# Designing a minibinder against Immunity protein 42

The target is Immunity protein 42 from Enterobacterales, or possibly one domain of it. Its binding site combines strands bearing several nonpolar side chains, a helical stretch with a tryptophan, and loops that include the N-terminal segment. The binder is a helical miniprotein of 66 residues.

Target sequence: MVIMVFGDPNNFAILMELVPPWSLEDNYKNGLFHFIIDGKLFPDSAGVATLSGDVSCLSEDNALLSPLEDSILFSLDKIEAFSTMLRAMLPTLLDPNVDVPDDFETNYSYQASTYNLEDNACYVFAVSSGDEIRILGAKTSYLSGNDIDGYKWINCEHLDVAEVILQKEEVHKIVNEIKMQFTLINKL

Starting binder: SNSSASFASKMSEEEFQDFLSESRDKLKDIEDEEDRIEEMQEILEENGGEPDADNARGLVLLAFNV

Folding the sequences together gives this model.
């Protein structure tokens, strides 16, 4: 039986489903890939995901599996925590005029989001405190325009940050189930 | 491996978008989230899918966000 939702969609879950009609001639396993955080879907559109790409982002370095211990970011206001972690990775996304030092090193240590999420301007970060993990997600930009004049990405003026706090072991279980399910998908 | 919880595995992208749109139309007048999930479970059964509540919630989220 194929399981579409892994985890508790009322709290934290990953939605992954192979959709064979969306694949080209056996070269790709395409389907649906989303995070669900506090009842919100990331990305918020049902576009085609290349599942191998998203699963590859769930490596041992991903913040869902290896969240940094950071009691300050764990307790900080969710919008401030999200914005701080976003700036560590993409300093010009929310403020295009910020001065970025020539020796700036992109910090991926908080990154939890995968390709399908980020391709849709959805970012997810995680940090830990003890046995707990704090997961924060938000859509940072939306497309505006029409078919005649074209579309532009517009940064959201106010971030709507989704937040969950749960046990690290529960998140490990969810990610491992995704990896196991993808192994089965890849054999098809 | 064929009558899984997600019958979407048999749909084209257009058919899936149509399914989501039709489901949204059926659910839009239901205000309570848990009642929407129960209705989606019935939609799943009517379409040969397993009426799993977690999968139904995932489909409700898809229907109203896309």
């Amino acid at each position: 039986m194929v399981i579409m939702v892994f985890g508790d969609p009322n709290n934290f879950a990953i939605l992954m489903e192979l959709v064979p009609p969306w694949s080209l001639e056996d070269n790709y396993k395409n389907g649906l890939f989303h995070f669900i955080i506090d009842g919100k879907l990331f990305p918020d559109s049902a576009g085609v995901a290349t599942l191998s790409g998203d699963v590859s982002c769930l490596s041992e370095d991903n913040a869902l599996l290896s969240p940094l211990e950071d009691s300050i970011l764990f307790s900080l206001d969710k919008i401030e925590a999200f914005s701080t972690m976003l700036r560590a990775m993409l300093p010009t996304l929310l403020d295009p005029n910020v001065d970025v030092p020539d020796d700036f090193e992109t910090n991926y240590s908080y990154q939890a989001s995968t390709y399908n999420l980020e391709d849709n301007a959805c970012y997810v970060f995680a940090v830990s405190s003890g046995d707990e993990i704090r997961i924060l997600g938000a859509k940072t930009s939306y497309l505006s325009g029409n078919d005649i004049d074209g579309y532009k990405w517009i940064n959201c003026e106010h971030l709507d940050v989704a937040e969950v706090i749960l046990q690290k072991e529960e998140v490990h279980k969810i990610v491992n189930e995704i990896k196991m399910q993808f192994t089965l998908i890849n054999k098809l | 491996s064929n009558s899984s919880a997600s019958f979407a595995s048999k749909m084209s992208e257009e058919e899936f978008q149509d399914f989501l749109s039709e489901s949204r139309d059926k659910l839009k007048d239901i205000e309570d989230e848990e009642d929407r999930i129960e209705e989606m479970q019935e939609i799943l059964e009517e379409n040969g899918g397993e009426p799993d509540a977690d999968n139904a919630r995932g489909l409700v989220l898809l229907a109203f966000n896309v």

All structures and outcomes here come from computed predictions, not from measurements. Each variant is compared with the parent sequence, meaning the best design up to that point.

## Helix 4 and the target's strands

Checked in silico, Leu61→Ile + Val66→Lys looks like a downgrade. In the parent sequence, binder Leu61 rests against target Ile36, and the terminal Val66 lies on target Ser45 and Ala46. The variant cannot be placed reliably on the target. Either the altered branching at 61 or the long, charged side chain at 66 could be responsible, and neither is kept.

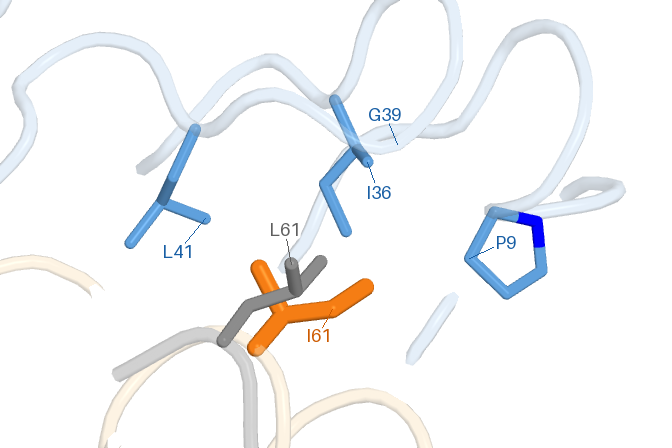
Leu61→Ile near target Pro9, Ile36 and Leu41, with the old side chain in gray, the new one in orange and target residues in blue. In every panel, a dashed line is a polar contact in that particular model; the discussion ignores those that don't recur across predictions.

The interface of Leu62→Tyr is predicted to be worse than that of the parent sequence. Binder Leu62 sits among target Leu15, His34, Leu41 and Ala46, and with tyrosine there no dependable complex emerges. This largely nonpolar pocket probably lacks room for a rigid ring tipped with a hydroxyl. Leucine stays.

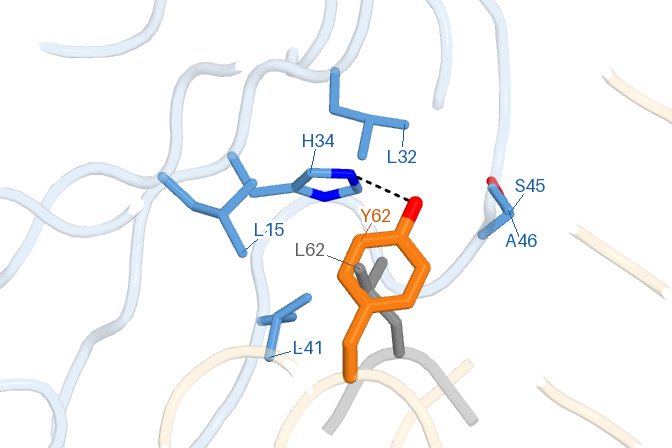
Leu62→Tyr among target Leu15, His34, Leu41 and Ala46.

## Around the target's tryptophan and N-terminal segment

From what the model says, Glu13→Lys + Phe16→Ile likely has little effect on binding. Both positions are in binder helix 2. Lys13 keeps the glutamate's contact with target Trp22 and also reaches Val48, while Ile16 stays on target Trp22 but trades Leu32 for Val19. The backbone hydrogen bond from binder Met11 to that tryptophan disappears. Gains and losses may cancel, and the pair is not carried forward.

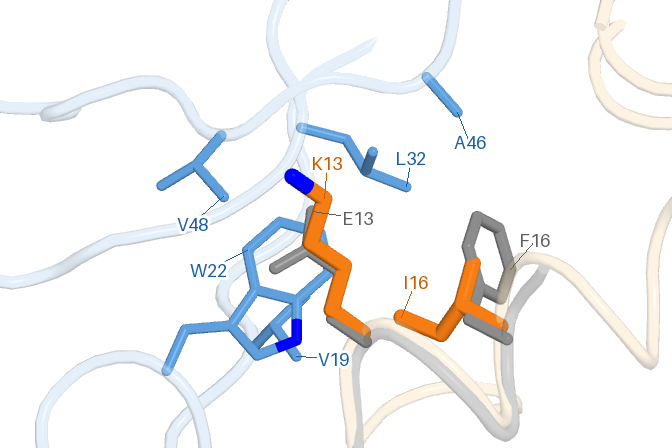
Glu13→Lys + Phe16→Ile beside target Val19, Trp22, Leu32 and Val48.

For this binder, Phe16→Asp is expected to hinder binding. The phenyl ring lies against target Trp22 and Leu32, whereas the aspartate variant has no convincing bound arrangement. Burying a carboxylate against nonpolar groups means stripping away its water with little in return, which plausibly explains the decline. Phe16 is retained.

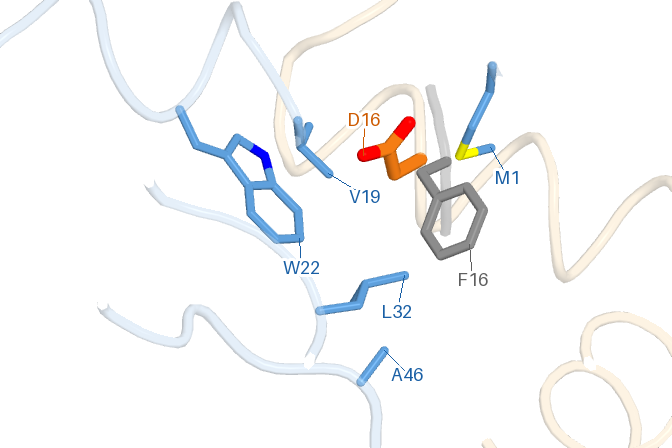
Phe16→Asp with target Val19, Trp22, Leu32 and Ala46.

The computed verdict on Asp54→Glu is essentially unchanged binding. Asp54, in binder helix 4, contacts target Val5 and Pro9, but the longer glutamate only grazes Val5. Binder Asn55 loses its contact with target Met4 and its hydrogen bond to the Val5 backbone, and binder Arg57 loses its hydrogen bond to target Asn10. New contacts may compensate, as binder Leu61 meets target Pro9 and binder Val66 meets target Asp44. The parent sequence stands.

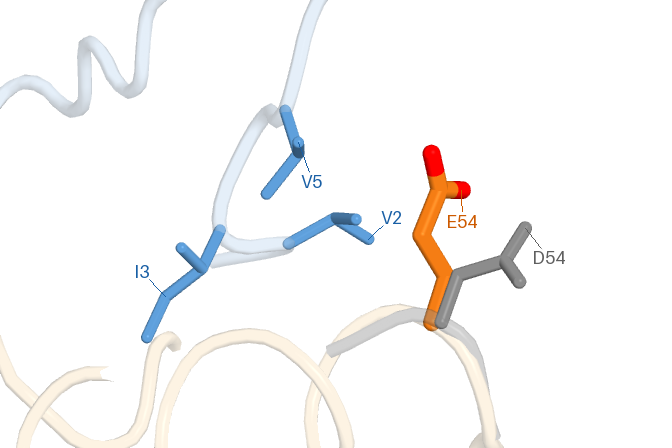
Asp54→Glu near target Val2, Ile3 and Val5, with the old binder laid onto the new pose.

In silico, Phe16→Tyr + Leu59→Gln looks like a wash. Tyrosine preserves the aromatic packing against target Trp22 and Leu32, and Gln59 in helix 4 lies on target Met4 as leucine does. Binder Val66 slips off target Ala46. Both replacements add polarity at roughly the original size, which may be why the pair is tolerated. Neither is adopted.

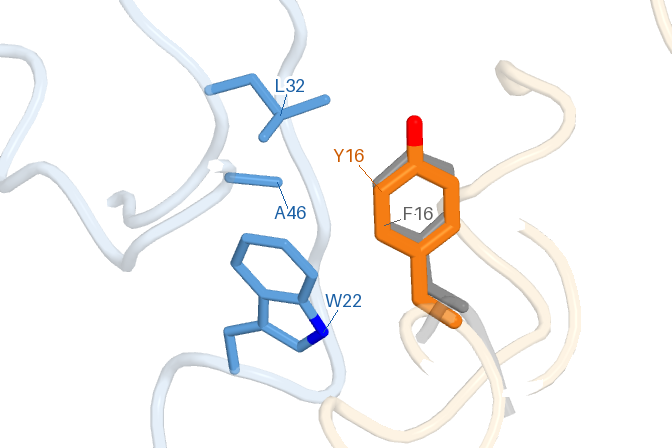
Phe16→Tyr next to target Trp22, Leu32 and Ala46.

## The contact face of helix 4 and positions in helix 2

With Arg57→His, the predicted interface is far better than that of the parent sequence. Arg57 in helix 4 touches target Pro9 and Asn10 and hydrogen-bonds to the latter, while histidine keeps only the proline contact. Elsewhere, binder Asp52 gains target Met1, binder Leu61 gains target Leu41, and binder Val66 leaves target Ser45 and Ala46. A compact ring may sit against proline more comfortably than a long, flexible cation, though the contacts do not fully explain so large a gain. This variant becomes the parent sequence.

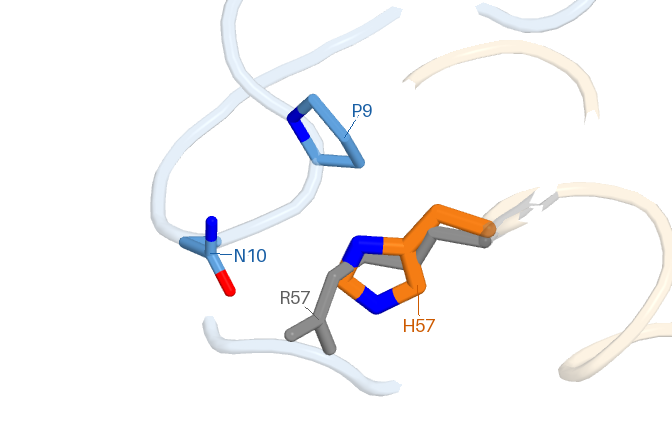
Arg57→His beside target Pro9 and Asn10.

According to the model, Leu62→Arg likely diminishes binding sharply. Leucine's packing with target Leu15, His34, Leu41 and Ala46 gives way to a complex too uncertain to interpret. Like tyrosine, arginine is larger and more polar than leucine, and it would also bring a charge into the pocket. The mutation is dropped.

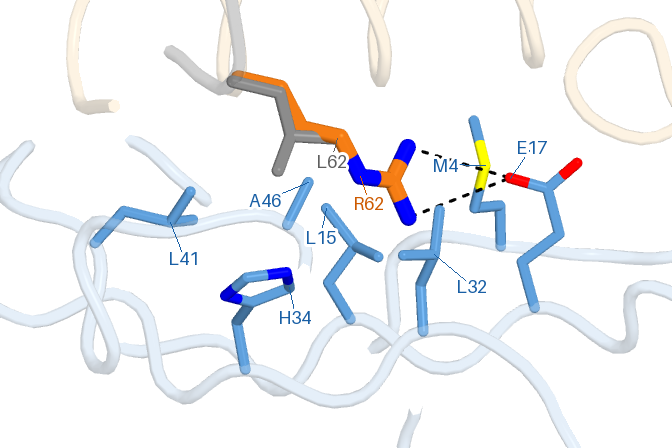
Leu62→Arg among target Leu15, Glu17, His34, Leu41 and Ala46.

Leu27→Ile is modelled as binding-neutral for this binder. Neither side chain makes lasting contact with the target from this part of helix 2, so a conservative swap might well matter little. Binder Glu13 loses a contact that it makes with target Val48 in the current parent sequence, at no evident cost. Leu27 stays.

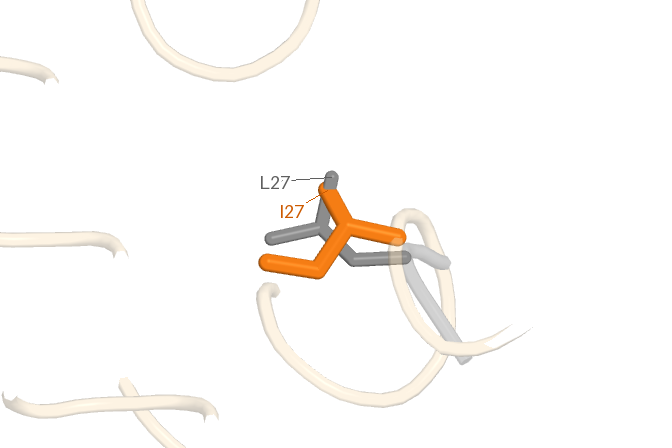
Leu27→Ile, with no target residue close enough to be drawn.

The predicted verdict on Asp54→Leu + Leu61→Ser is greatly reduced binding. Leu54 keeps the aspartate's contacts with target Val5 and Pro9. Ser61, however, only brushes target Leu41, where leucine covers both Ile36 and Leu41. Binder Asn55 also loses its hydrogen bond to the target Val5 backbone, and binder Leu62 parts from target Ala46. Lost nonpolar packing at 61 is a plausible cause, but the effects of the two mutations cannot be separated. Both are discarded.

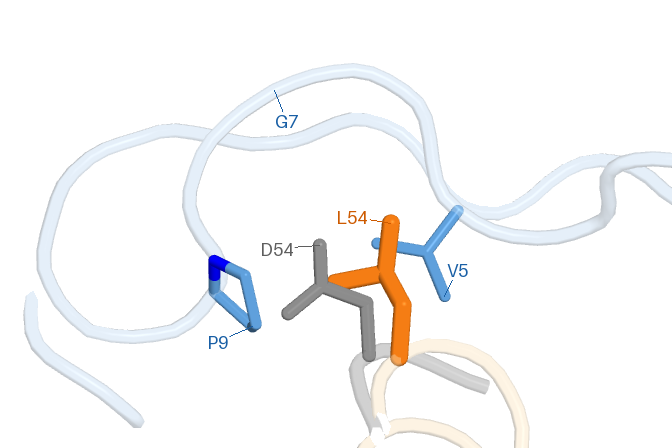
Asp54→Leu near target Val5, Gly7 and Pro9.

Checked computationally, Arg24→Lys + Asp54→Ser comes out about even. Position 24 in helix 2 has no persistent target contact with either side chain. The small Ser54 holds on to target Val5 and gives up Pro9, suggesting that a negative charge is not essential here. The parent sequence is unchanged.

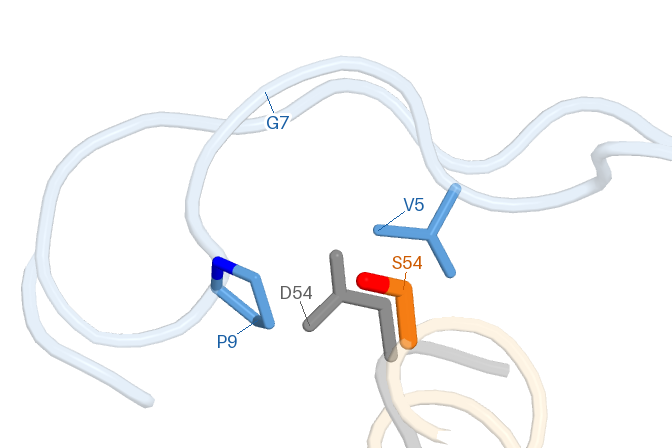
Asp54→Ser near target Val5, Gly7 and Pro9.

The interface computed for Leu61→Trp is far worse than that of the parent sequence. Leucine fits against target Ile36 and Leu41, but the tryptophan variant finds no well-defined position on the target. The bulky indole probably crowds this surface, so hydrophobicity alone seems insufficient. Leu61 is kept.

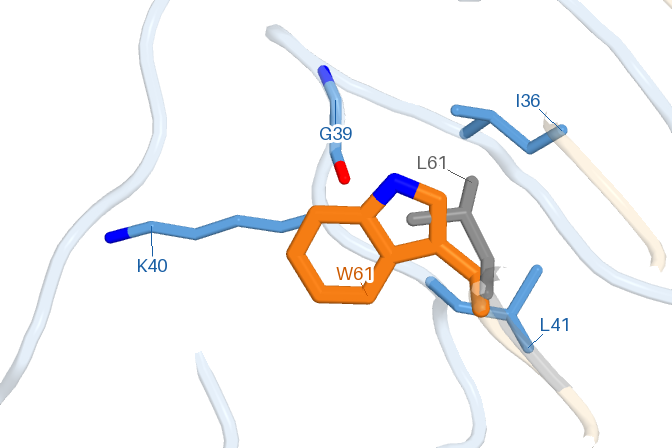
Leu61→Trp beside target Ile36, Gly39, Lys40 and Leu41.

The model suggests that Leu20→Ala + Leu59→Ile diminishes binding. Leu20 in helix 2 lightly touches target Ala46, and alanine no longer does, while Ile59 maintains the contact with target Met4. Target Ala46 also loses its backbone hydrogen bond from binder Gln17 and its packing with binder Leu62. Leu20 may support that corner of the interface, or the β-branched isoleucine may sit less well in helix 4. Neither is tested alone, and neither is carried forward.

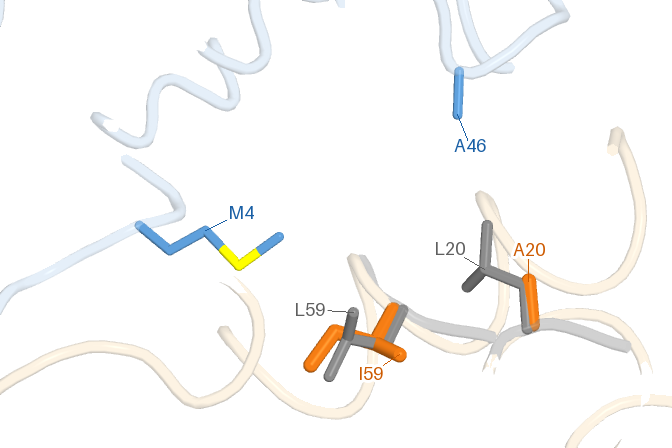
Leu20→Ala + Leu59→Ile with target Met4 and Ala46.

## Helix 1 and the rim of the interface

For this binder, Ser6→Asn is predicted to be neutral. Ser6 in helix 1 contacts target Val2 and Glu17 and hydrogen-bonds to the glutamate, whereas asparagine merely skims Val2. That hydrogen bond apparently contributes little, perhaps because water can replace it. Serine remains.

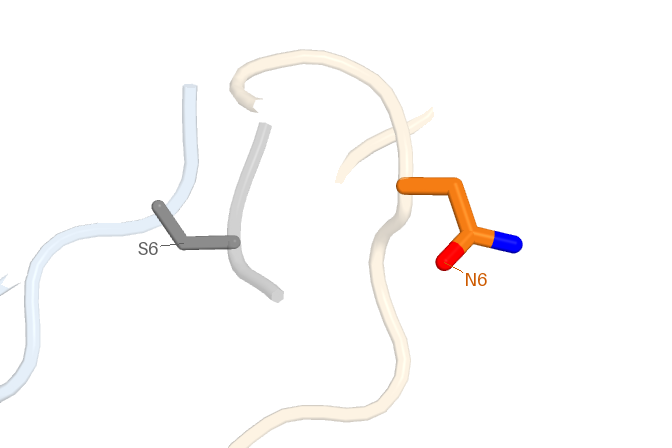
Ser6→Asn, with the old binder laid onto the new pose and no target residue near enough to be drawn.

The modelled verdict on Glu13→Asn + Asp52→Gln is reduced binding. The shorter Asn13 stays on target Trp22 but no longer reaches Val48. Gln52, in a binder loop, contacts target Met1 just as aspartate does, and binder Val66 returns to target Ser45 and Ala46. These small shifts do not clearly account for the decline, although removing two negative charges could play a part. The pair is set aside.

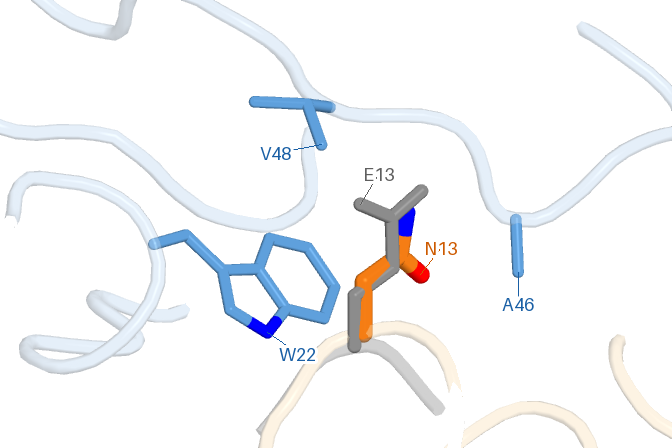
Glu13→Asn near target Trp22, Ala46 and Val48.

Checked in silico, Arg24→Lys + Glu33→Lys looks like an upgrade. Position 24 again forms no lasting target contact. In helix 3, Glu33 has no regular partner on the target, but Lys33 hydrogen-bonds to target Asn10. Binder Asp52 meanwhile loses target Met1. Lysine's long reach and hydrogen-donating amine suit an asparagine partner, so the new bond is a reasonable explanation, though no variant isolates it. Both mutations enter the parent sequence.

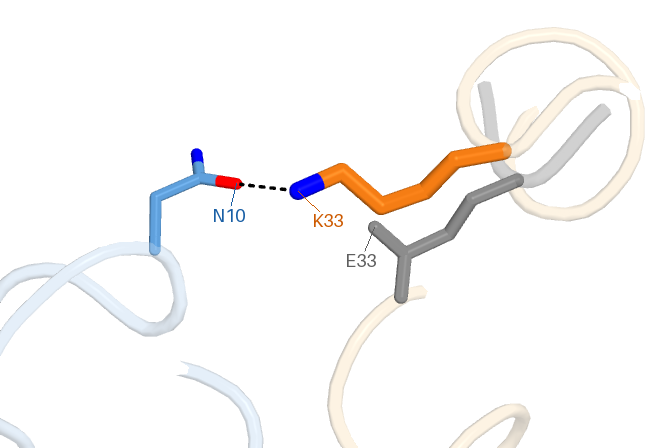
Glu33→Lys with target Asn10.

From what the model says, Ser9→Tyr likely weakens binding a great deal. Ser9 in helix 1 makes glancing contact along the target from Glu17 to Pro21, and with tyrosine the binder cannot be positioned with any certainty. A small residue that skims so many neighbors may occupy a tight gap with no room for a ring. Ser9 is retained.

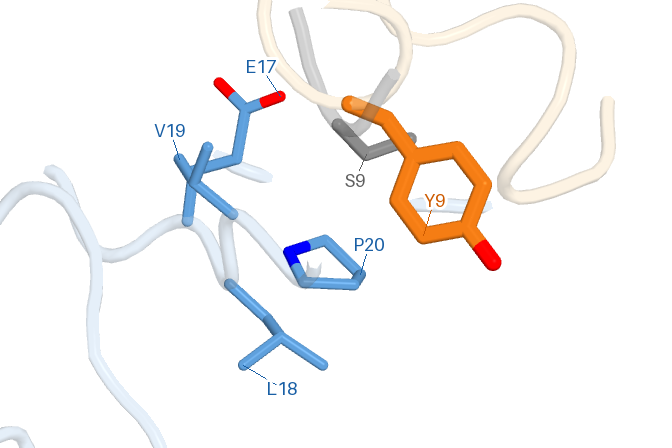
Ser9→Tyr alongside target Glu17, Leu18, Val19 and Pro20.

For this binder, Ala8→Ile is predicted to help binding. At this helix 1 position, alanine and isoleucine both make only faint contact with target Val19. Extra nonpolar surface near a valine could be useful, but the contacts do not explain the gain. The mutation is kept.

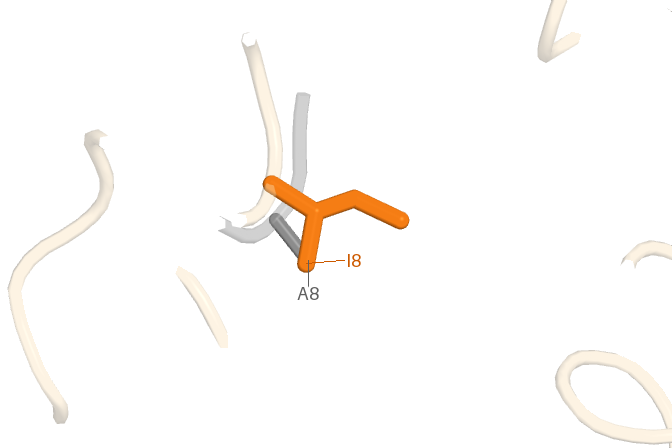
Ala8→Ile, with no target residue close enough to be drawn.

## The whole interface

The best design overall carries Ala8→Ile + Arg24→Lys + Glu33→Lys + Arg57→His. It is predicted to bind far better than the starting binder, and its interface is modelled with confidence.

Final binder: SNSSASFISKMSEEEFQDFLSESKDKLKDIEDKEDRIEEMQEILEENGGEPDADNAHGLVLLAFNV

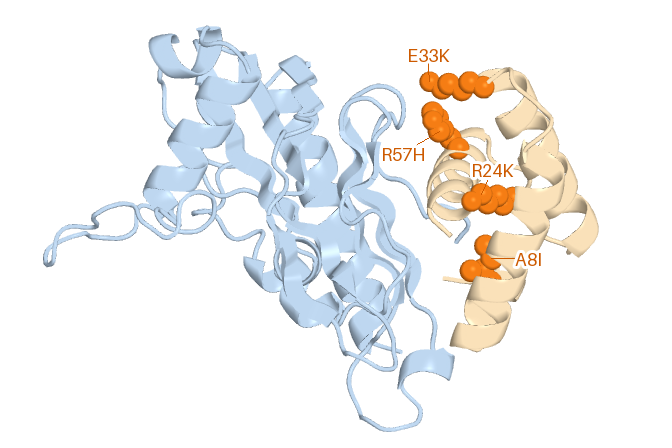
The final complex, with the target in pale blue, the binder in pale orange and side chains that differ from the start as orange spheres.

The predictions favor an interface built on binder helix 4, with leucine at 61 against target Ile36 and Leu41, and leucine at 62 among target Leu15, His34, Leu41 and Ala46. At binder position 57 they strongly prefer histidine to arginine, and in the final complex its ring lies on target Pro9 and Asn10. Binder Asn55 hydrogen-bonds to the backbone of target Val2, Met4 and Val5, while binder position 54 appears to tolerate aspartate, glutamate or serine.

In helix 2, they favor a large, uncharged side chain at 16 against target Trp22, with binder Gln17 bonding to the target Ala46 backbone. At the rim, they favor isoleucine at 8 and the lysine pair at 24 and 33, of which only Lys33 reaches the target.

The changes to avoid, by these predictions, are larger polar or charged residues at binder position 62, tryptophan at 61, aspartate at 16 and tyrosine at 9. Isoleucine or serine at 61 and alanine at 20 also call for caution, though each is seen only alongside another mutation.